The target is a carboxypeptidase regulatory-like domain-containing protein from Burkholderia.

Target sequence: MRQQTISKHLIAAALAFGLAGVANAQSGLPDVQHQGDVGFVSGGVGLDESTAFRRSESNWPLALRFTGAGGEYLSDVHVSVLDAHGGEVLKTDARGPYMLVRLKPGRYTVHASYNGNEQTRAVTVPAKGGAKAAFSWKAQ

Starting minibinder: SLEEIKKILFEKLKKKSLKEVKKFYKENKLSDKDKKLLEEFKDELEKFKFNDDIVDFSKEVTKITLKIEDDDLVYFINKIREDIVDILVMQ

A model of the two together, with the target as the first chain:
């Protein structure tokens, strides 16, 4: 049994119905999903949900945002997060302009692709969290 | 207007950020490589104007941060970029 995989207090409990539900109800976020040790949630379609994501960003290790150059919100961004050794720790598609990612502190490379246009970011996730990366693509 | 507000905030943030770059340069022990990369970022920030393409600016900053060795420097540069993006894409 890999309790360390989901053992962080809020993050580890994200798979439990009660704790995941309580965290989402207080924050207004969709349910947190997992790929291995990495927790993530994406959305922000509509005013209430986008407000919840913006409010939550500083409380997560890594916050991603996807917009056009004029500030328009995008969805269906293909996301890949690599650790410092080049290992892929998350590969998923955004379900809206926001994605919050629960990661251990460290150096990562984030790849985000929208309509076949890939952009890359070097990011540092500090011990206290709160790293942000906003990706923008030129308007079509 | 929103555009006038954005411009005022952008110019204020840019001026503040250039001062913070000088402070970071002075107060942190960086490798010669990372010092040069921070100077490249300073130059990119200094020439970036309110009506310039934020996507192009962000791509140039990424070319710099991908080469940086110091994790705190990556975080510092990214914080400035994210504050600028927040202003420019503000609704």
């Amino acid at each position: 049994m890999r309790q360390q995989t989901i053992s962080k207090h809020l993050i580890a409990a994200a798979l439990a119905f009660g704790l995941a539900g309580v965290a989402n109800a207080q924050s207004g976020l969709p349910d947190v999903q997992h790929q291995g040790d990495v927790g993530f949630v994406s959305g922000g379609v509509g005013l209430d949900e986008s407000t919840a994501f913006r409010r939550s960003e500083s409380n997560w290790p890594l916050a991603l945002r996807f917009t056009g150059a004029g500030g328009e919100y995008l969805s269906d961004v293909h996301v890949s997060v690599l650790d410092a050794h080049g290992g892929e720790v998350l590969k998923t598609d955004a379900r809206g302009p926001y994605m919050l990612v629960r990661l251990k502190p460290g150096r990562y490379t984030v790849h985000a692709s929208y309509n076949g246009n890939e952009q890359t970011r070097a990011v540092t996730v500090p011990a206290k969290g709160g790293a942000k990366a906003a990706f923008s693509w030129k308007a079509q | 207007s929103l555009e006038e507000i954005k411009k005022i905030l952008f110019e204020k943030l840019k001026k503040k950020s250039l001062k913070e770059v000088k402070k970071f340069y002075k107060e942190n022990k960086l490798s010669d490589k990372d010092k040069k990369l921070l100077e490249e970022f300073k130059d990119e920030l200094e020439k970036f104007k309110f009506n310039d393409d934020i996507v192009d600016f962000s791509k140039e900053v990424t070319k710099i941060t991908l080469k940086i060795e110091d994790d705190d420097l990556v975080y510092f540069i990214n914080k400035i970029r994210e504050d600028i993006v927040d202003i420019l894409v503000m609704q």

All structures and outcomes here are computed by a prediction model that scores the interface, and none has been confirmed by experiment.

The first variant changes binder Val74 to Ala and Arg81 to Phe, both in helix 4. Val74 rests against target Arg107, Ala122 and Val123, while Arg81 lies against target Arg121 despite their like charges. The pair is predicted to be strongly deleterious. Phe81 still meets Arg121, but Ala74 only grazes the target, and binder Asn78 loses its hydrogen bond to the Ala122 backbone. Lost packing is a plausible cause, though neither edit is isolated.

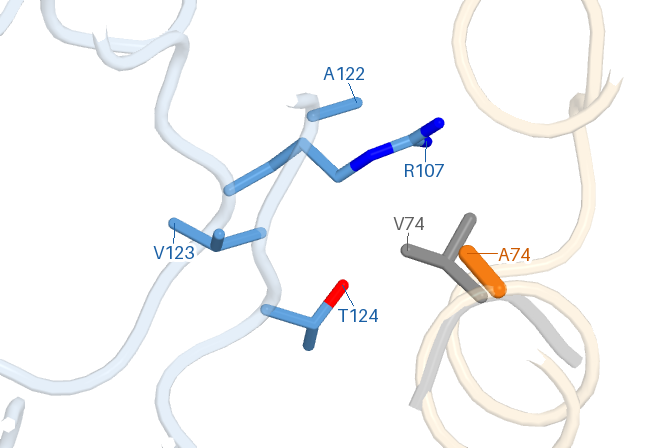
Val74 to Ala, with the old side chain in gray, the new one in orange, and target Arg107, Ala122, Val123 and Thr124 in blue. These views use one predicted model apiece and draw its polar contacts as dashes; the text goes by what most predictions agree on, which may be fewer bonds.

Binder Ser58 to Gln, in helix 3, replaces a hydrogen bond partner of target Arg121. This variant is superior by the score and becomes the running best. Gln58 packs against Arg121, so the longer side chain may help by covering more of the arginine.

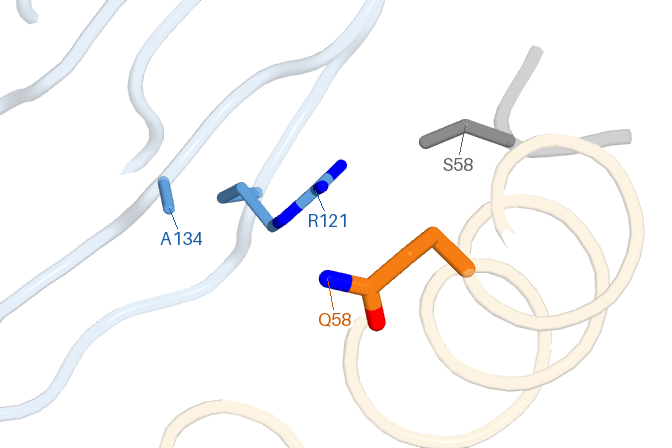
Ser58 to Gln, beside target Arg121 and Ala134.

Next come binder Thr62 to Tyr in helix 3 and Asp83 to Trp in helix 4. Thr62 touches target Thr120 and hydrogen bonds to its backbone, whereas Asp83 has no stable partner. The result is far inferior by the score. The model cannot place the binder reliably, so crowding by the large rings is only a guess.

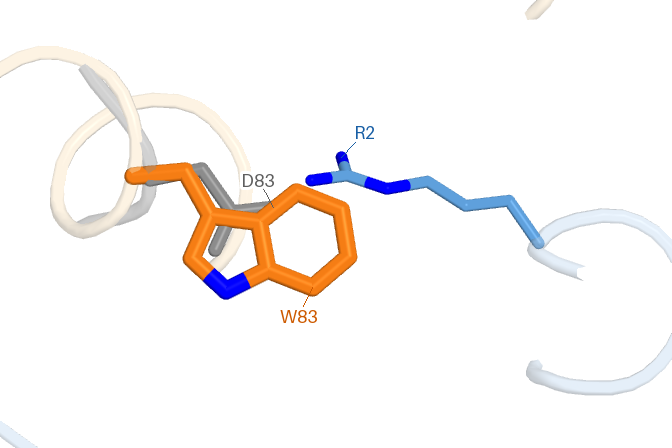
Asp83 to Trp, overlaid on the earlier design's pose, with target Arg2.

Binder Gln58 to Tyr and Leu66 to Tyr alter helix 3 where it leans on target Arg121 and Thr120, respectively. Together they are predicted to be severely damaging. No dependable binding arrangement emerges; perhaps this face of the helix lacks room for both rings.

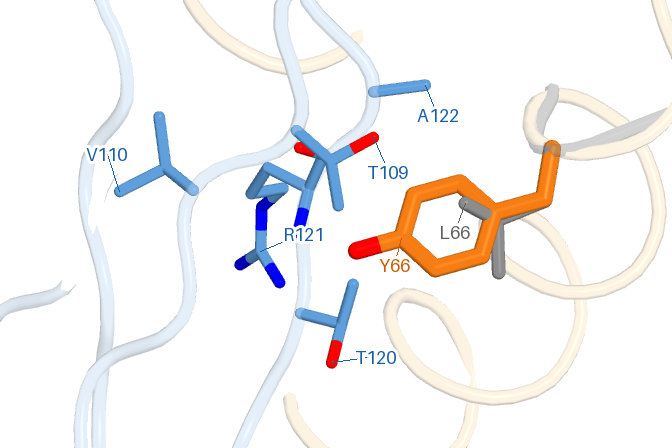
Leu66 to Tyr, overlaid on the earlier design's pose, near target Thr109, Thr120 and Ala122.

Another variant pairs binder Thr62 to Ser with Tyr75 to Leu. Thr62 bonds to the backbone of target Thr120, and Tyr75, in helix 4, covers target Thr124 and Pro126. The combination is predicted to be beneficial, and both edits join the running best. Leu75 keeps those contacts, Ser62 only brushes the target, and binder Val55 picks up target Ala69. These contacts do not clearly explain the gain.

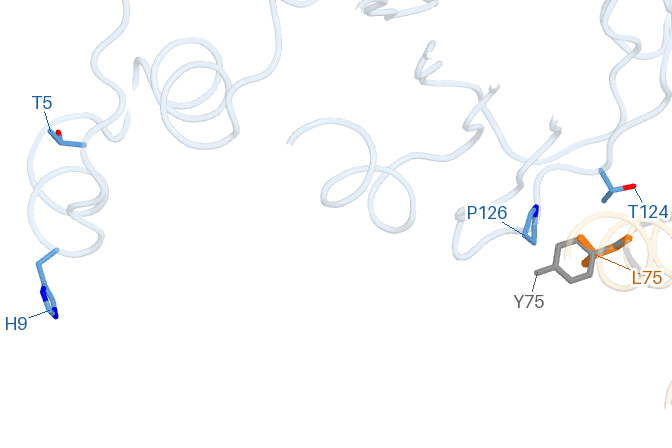
Tyr75 to Leu, with target Thr124 and Pro126.

Binder Asp53 to Trp removes a loop's salt bridge to target Lys138, while Arg81 to Asp reverses the charge beside target Arg121. By the score, this is far inferior to the running best. The binder's placement becomes uncertain. An acid near Arg121 looks attractive on paper, but any benefit may be outweighed by losing the salt bridge or the packing of Arg81.

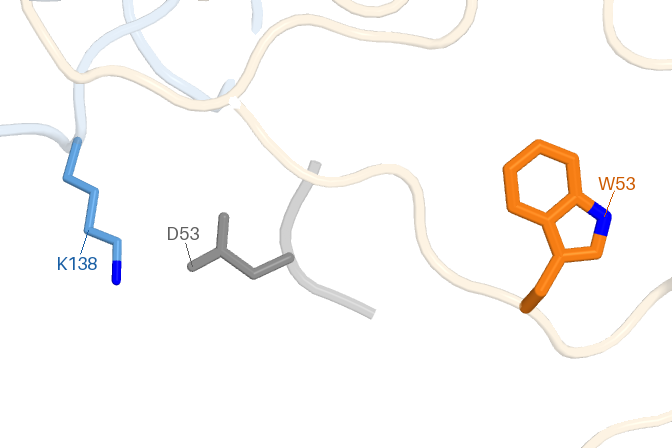
Asp53 to Trp, overlaid on the earlier design's pose, with target Lys138.

In helix 3, binder Asp56 to Lys comes with Ser62 to Asp. Asp56 forms a salt bridge with target Lys138, and Ser62 lightly touches target Thr120 and Arg121. The variant is predicted to be advantageous, so both edits are carried forward. Lys56 has no lasting contact, but Asp62 packs against Arg121 and forms a salt bridge with it. That charge pairing is the likely reason, although Lys56 could also contribute.

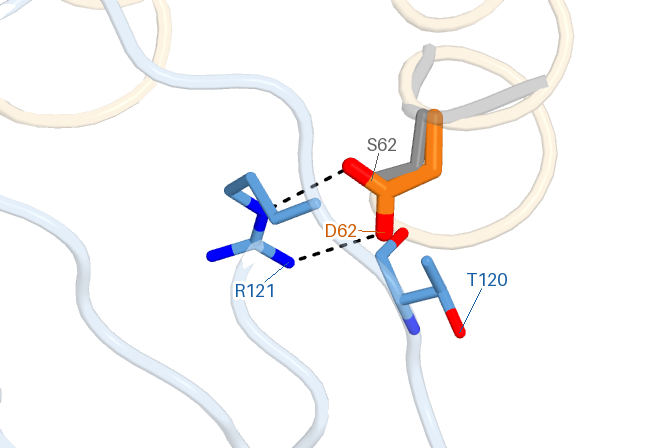
Ser62 to Asp, beside target Thr120 and Arg121.

Binder Leu75 to Tyr and Asn78 to Gln both fall in helix 4. Leu75 sits on target Thr124 and Pro126, and Asn78 bonds to the backbone of target Ala122. The predicted effect is neutral, and neither edit is kept. Tyr75 covers the same residues, while Gln78 touches target Val123 and bonds to the Thr124 backbone, apparently an even trade.

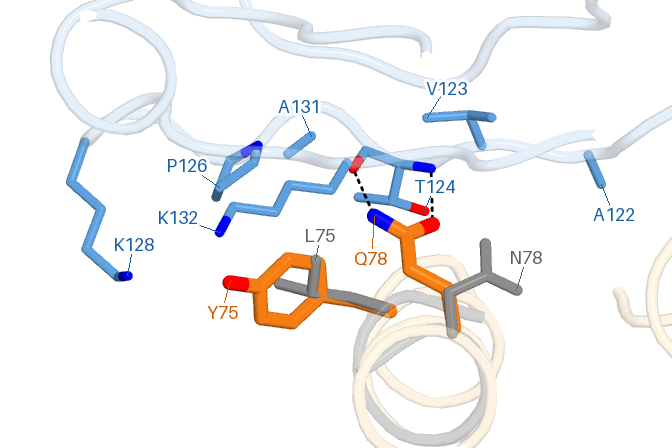
Asn78 to Gln and Leu75 to Tyr, with target Ala122, Val123, Thr124 and Pro126.

Binder Asp62 to Glu lengthens the acid paired with target Arg121, and Val74 to Tyr enlarges the residue seated on target Arg107, Ala122 and Val123. This is predicted to be highly deleterious. Glu62 retains the salt bridge and both new residues bond to the Ala122 backbone, yet Tyr74 no longer packs against Arg107, and binder Ile68 loses its backbone hydrogen bond there. The added bulk may push the neighboring loop away.

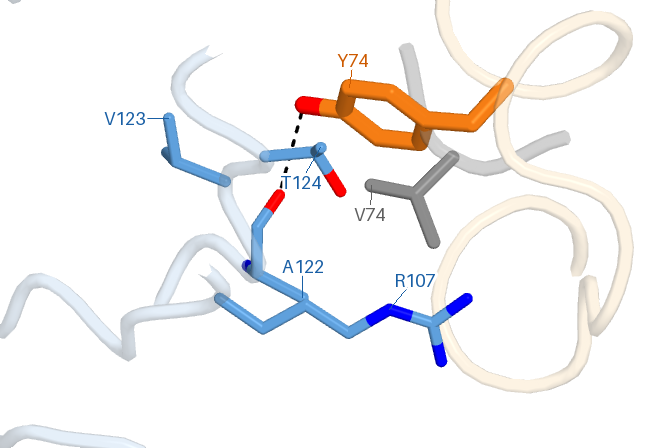
Val74 to Tyr, among target Arg107, Ala122, Val123 and Thr124.

The loop between binder helices 3 and 4 takes Glu69 to Gln and Asp70 to Ile. Glu69 bonds to target Arg107 through its backbone, and Asp70 scarcely reaches that arginine. The edits are predicted to be tolerated, leaving the running best unchanged. Both contacts persist, probably because a backbone bond depends little on the side chain.

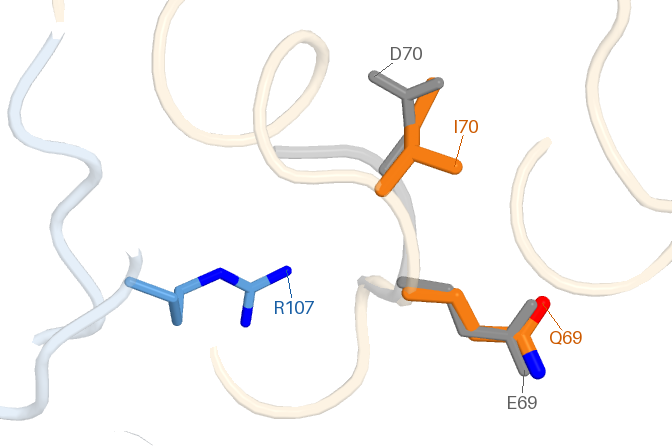
Glu69 to Gln and Asp70 to Ile, near target Arg107.

Binder Val89 to Tyr changes a helix 4 residue that skims the target loop from Ala69 to Gly71. It is about level by the score and is not adopted. Tyr89 packs against that loop and bonds to target Ser136 and the Ala69 backbone. However, binder Gln58 and Gln91 lose hydrogen bonds to the target backbone, which may cancel the gain.

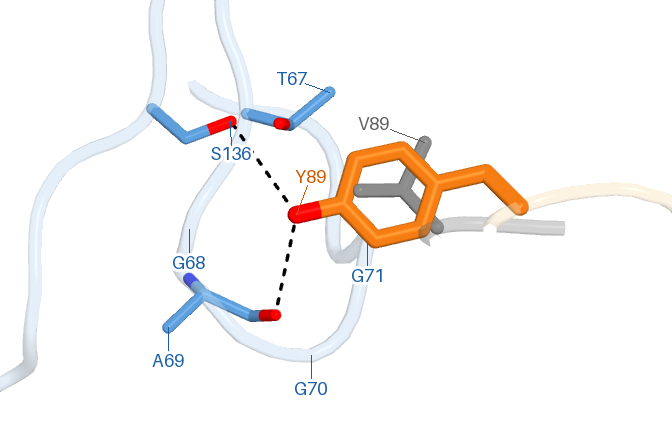
Val89 to Tyr, with target Ala69, Gly70, Gly71 and Ser136.

Binder Val74 to Trp and Arg81 to Gln replace the valine on target Arg107, Ala122 and Val123 and the arginine on target Arg121. The variant is far inferior by the score. Trp74 reaches target Val123, Thr124 and Ala131, and Gln81 hydrogen bonds to Arg121, but the whole binder shifts. Its Asp53 and Val55 lose their hold on target Ser136 to Lys138, suggesting that the indole fits only at the expense of distant contacts.

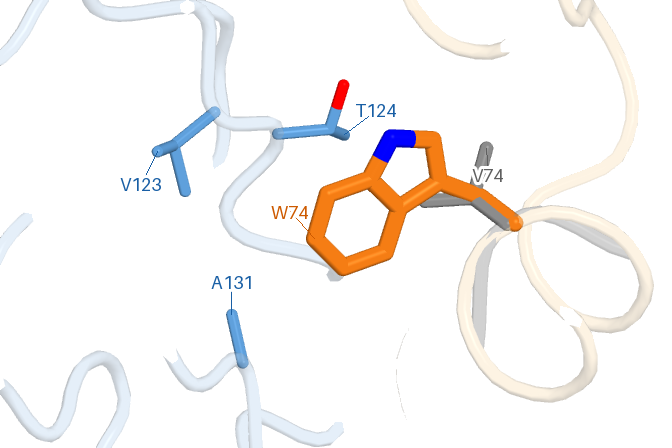
Val74 to Trp, with the old binder overlaid on the new pose, near target Val123, Thr124 and Ala131.

Binder Thr65 to Ile in helix 3 accompanies Val85 to Phe in helix 4. Thr65 makes glancing contact with target Arg107 and Ala122, as Val85 does with target Ala134. The pair is predicted to be neutral and is left behind. Ile65 packs against Ala122, and Phe85 against target Thr67 and Ala134. Binder Leu66 gives up Ala122, so packing may simply be redistributed.

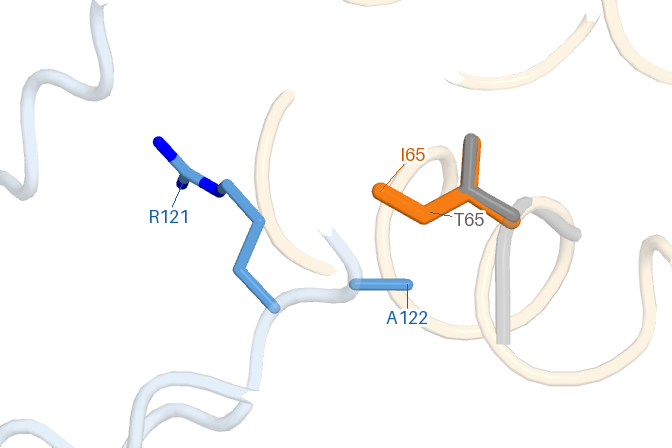
Thr65 to Ile, beside target Arg121 and Ala122.

In helix 4, binder Asp71 to Glu is combined with Arg81 to Glu. Asp71 has a salt bridge to target Arg107 and a backbone bond to target Thr124, while Arg81 lies on target Arg121. These edits are predicted to be damaging. Glu71 keeps the backbone bond but loses the salt bridge, and Glu81 hardly meets Arg121. Opposite charges seem to help only when the geometry lets them pair.

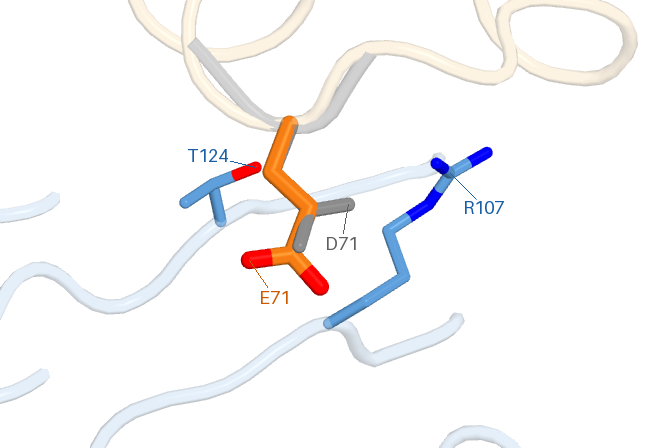
Asp71 to Glu, with target Arg107 and Thr124.

Binder Asp62 to Tyr, on its own, removes an acid paired with target Arg121. It is predicted to be strongly deleterious, and the model finds no trustworthy placement. Since the uncharged Thr and Ser both fit here, the ring's bulk probably matters beyond the lost charge.

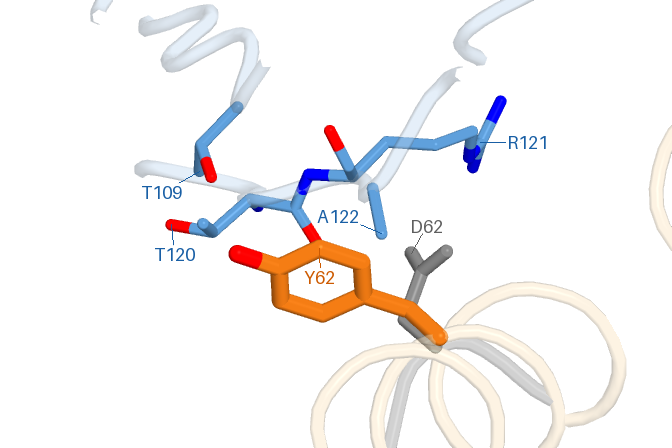
Asp62 to Tyr, overlaid on the earlier design's pose, with target Thr109, Thr120, Arg121 and Ala122.

Binder Arg81 to Trp replaces the like charge resting against target Arg121. This single edit is inferior by the score. Trp81 makes no consistent contact, and binder Gln58 and Gln91 lose bonds to the target backbone. The flexible arginine may provide packing that outweighs the repulsion.

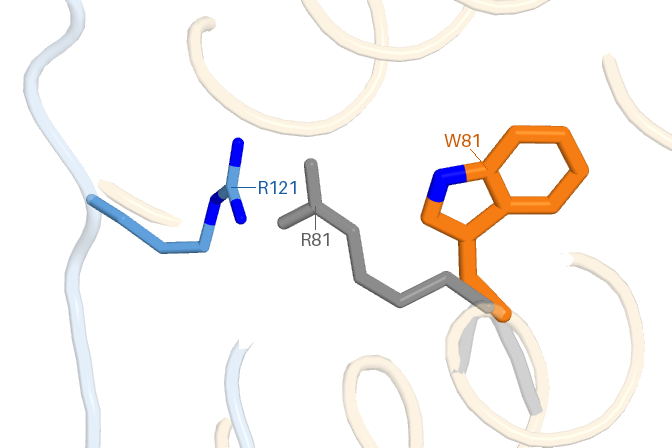
Arg81 to Trp, near target Arg121.

The best design overall carries Asp56 to Lys, Ser58 to Gln, Thr62 to Asp (by way of Ser) and Tyr75 to Leu. It is far superior to the start by the score, and its interface is predicted with confidence.

Final sequence: SLEEIKKILFEKLKKKSLKEVKKFYKENKLSDKDKKLLEEFKDELEKFKFNDDIVKFQKEVDKITLKIEDDDLVLFINKIREDIVDILVMQ

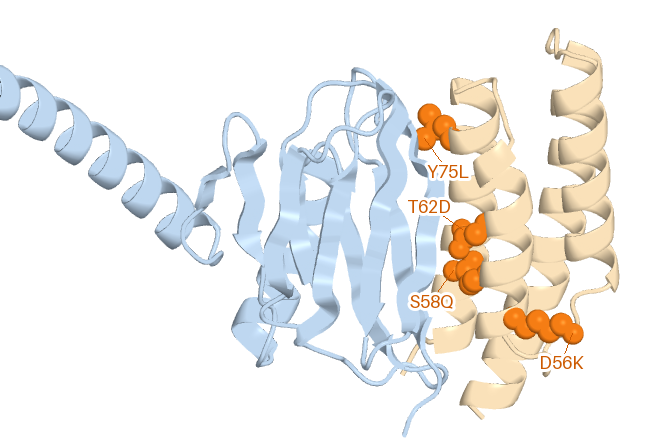
The final complex, with the target in pale blue, the binder in pale orange, and side chains that differ from the start as orange spheres.

The predictions favor a binder that lays helices 3 and 4 across the target's strands and meets its basic residues with well-placed acids. Binder Asp62 and Glu82 pair with target Arg121, binder Asp71 with target Arg107, binder Asp86 with target Arg65, and binder Asp53 with target Lys138. Binder Gln58, Asn78 and Gln91 hydrogen bond to the target backbone, while the binder's own backbone at 68 and 69 holds target Arg107.

For packing, the predictions favor compact aliphatic residues at binder positions 55, 66 and 74, Leu or Tyr at 75, and Arg at 81 despite its charge. They argue against Tyr at 62 and against replacing Arg81. Shrinking or enlarging Val74 also looks costly, though it is only ever changed alongside another edit. Larger side chains at the lightly engaged positions 65, 70, 85 and 89 are tolerated but bring no predicted gain.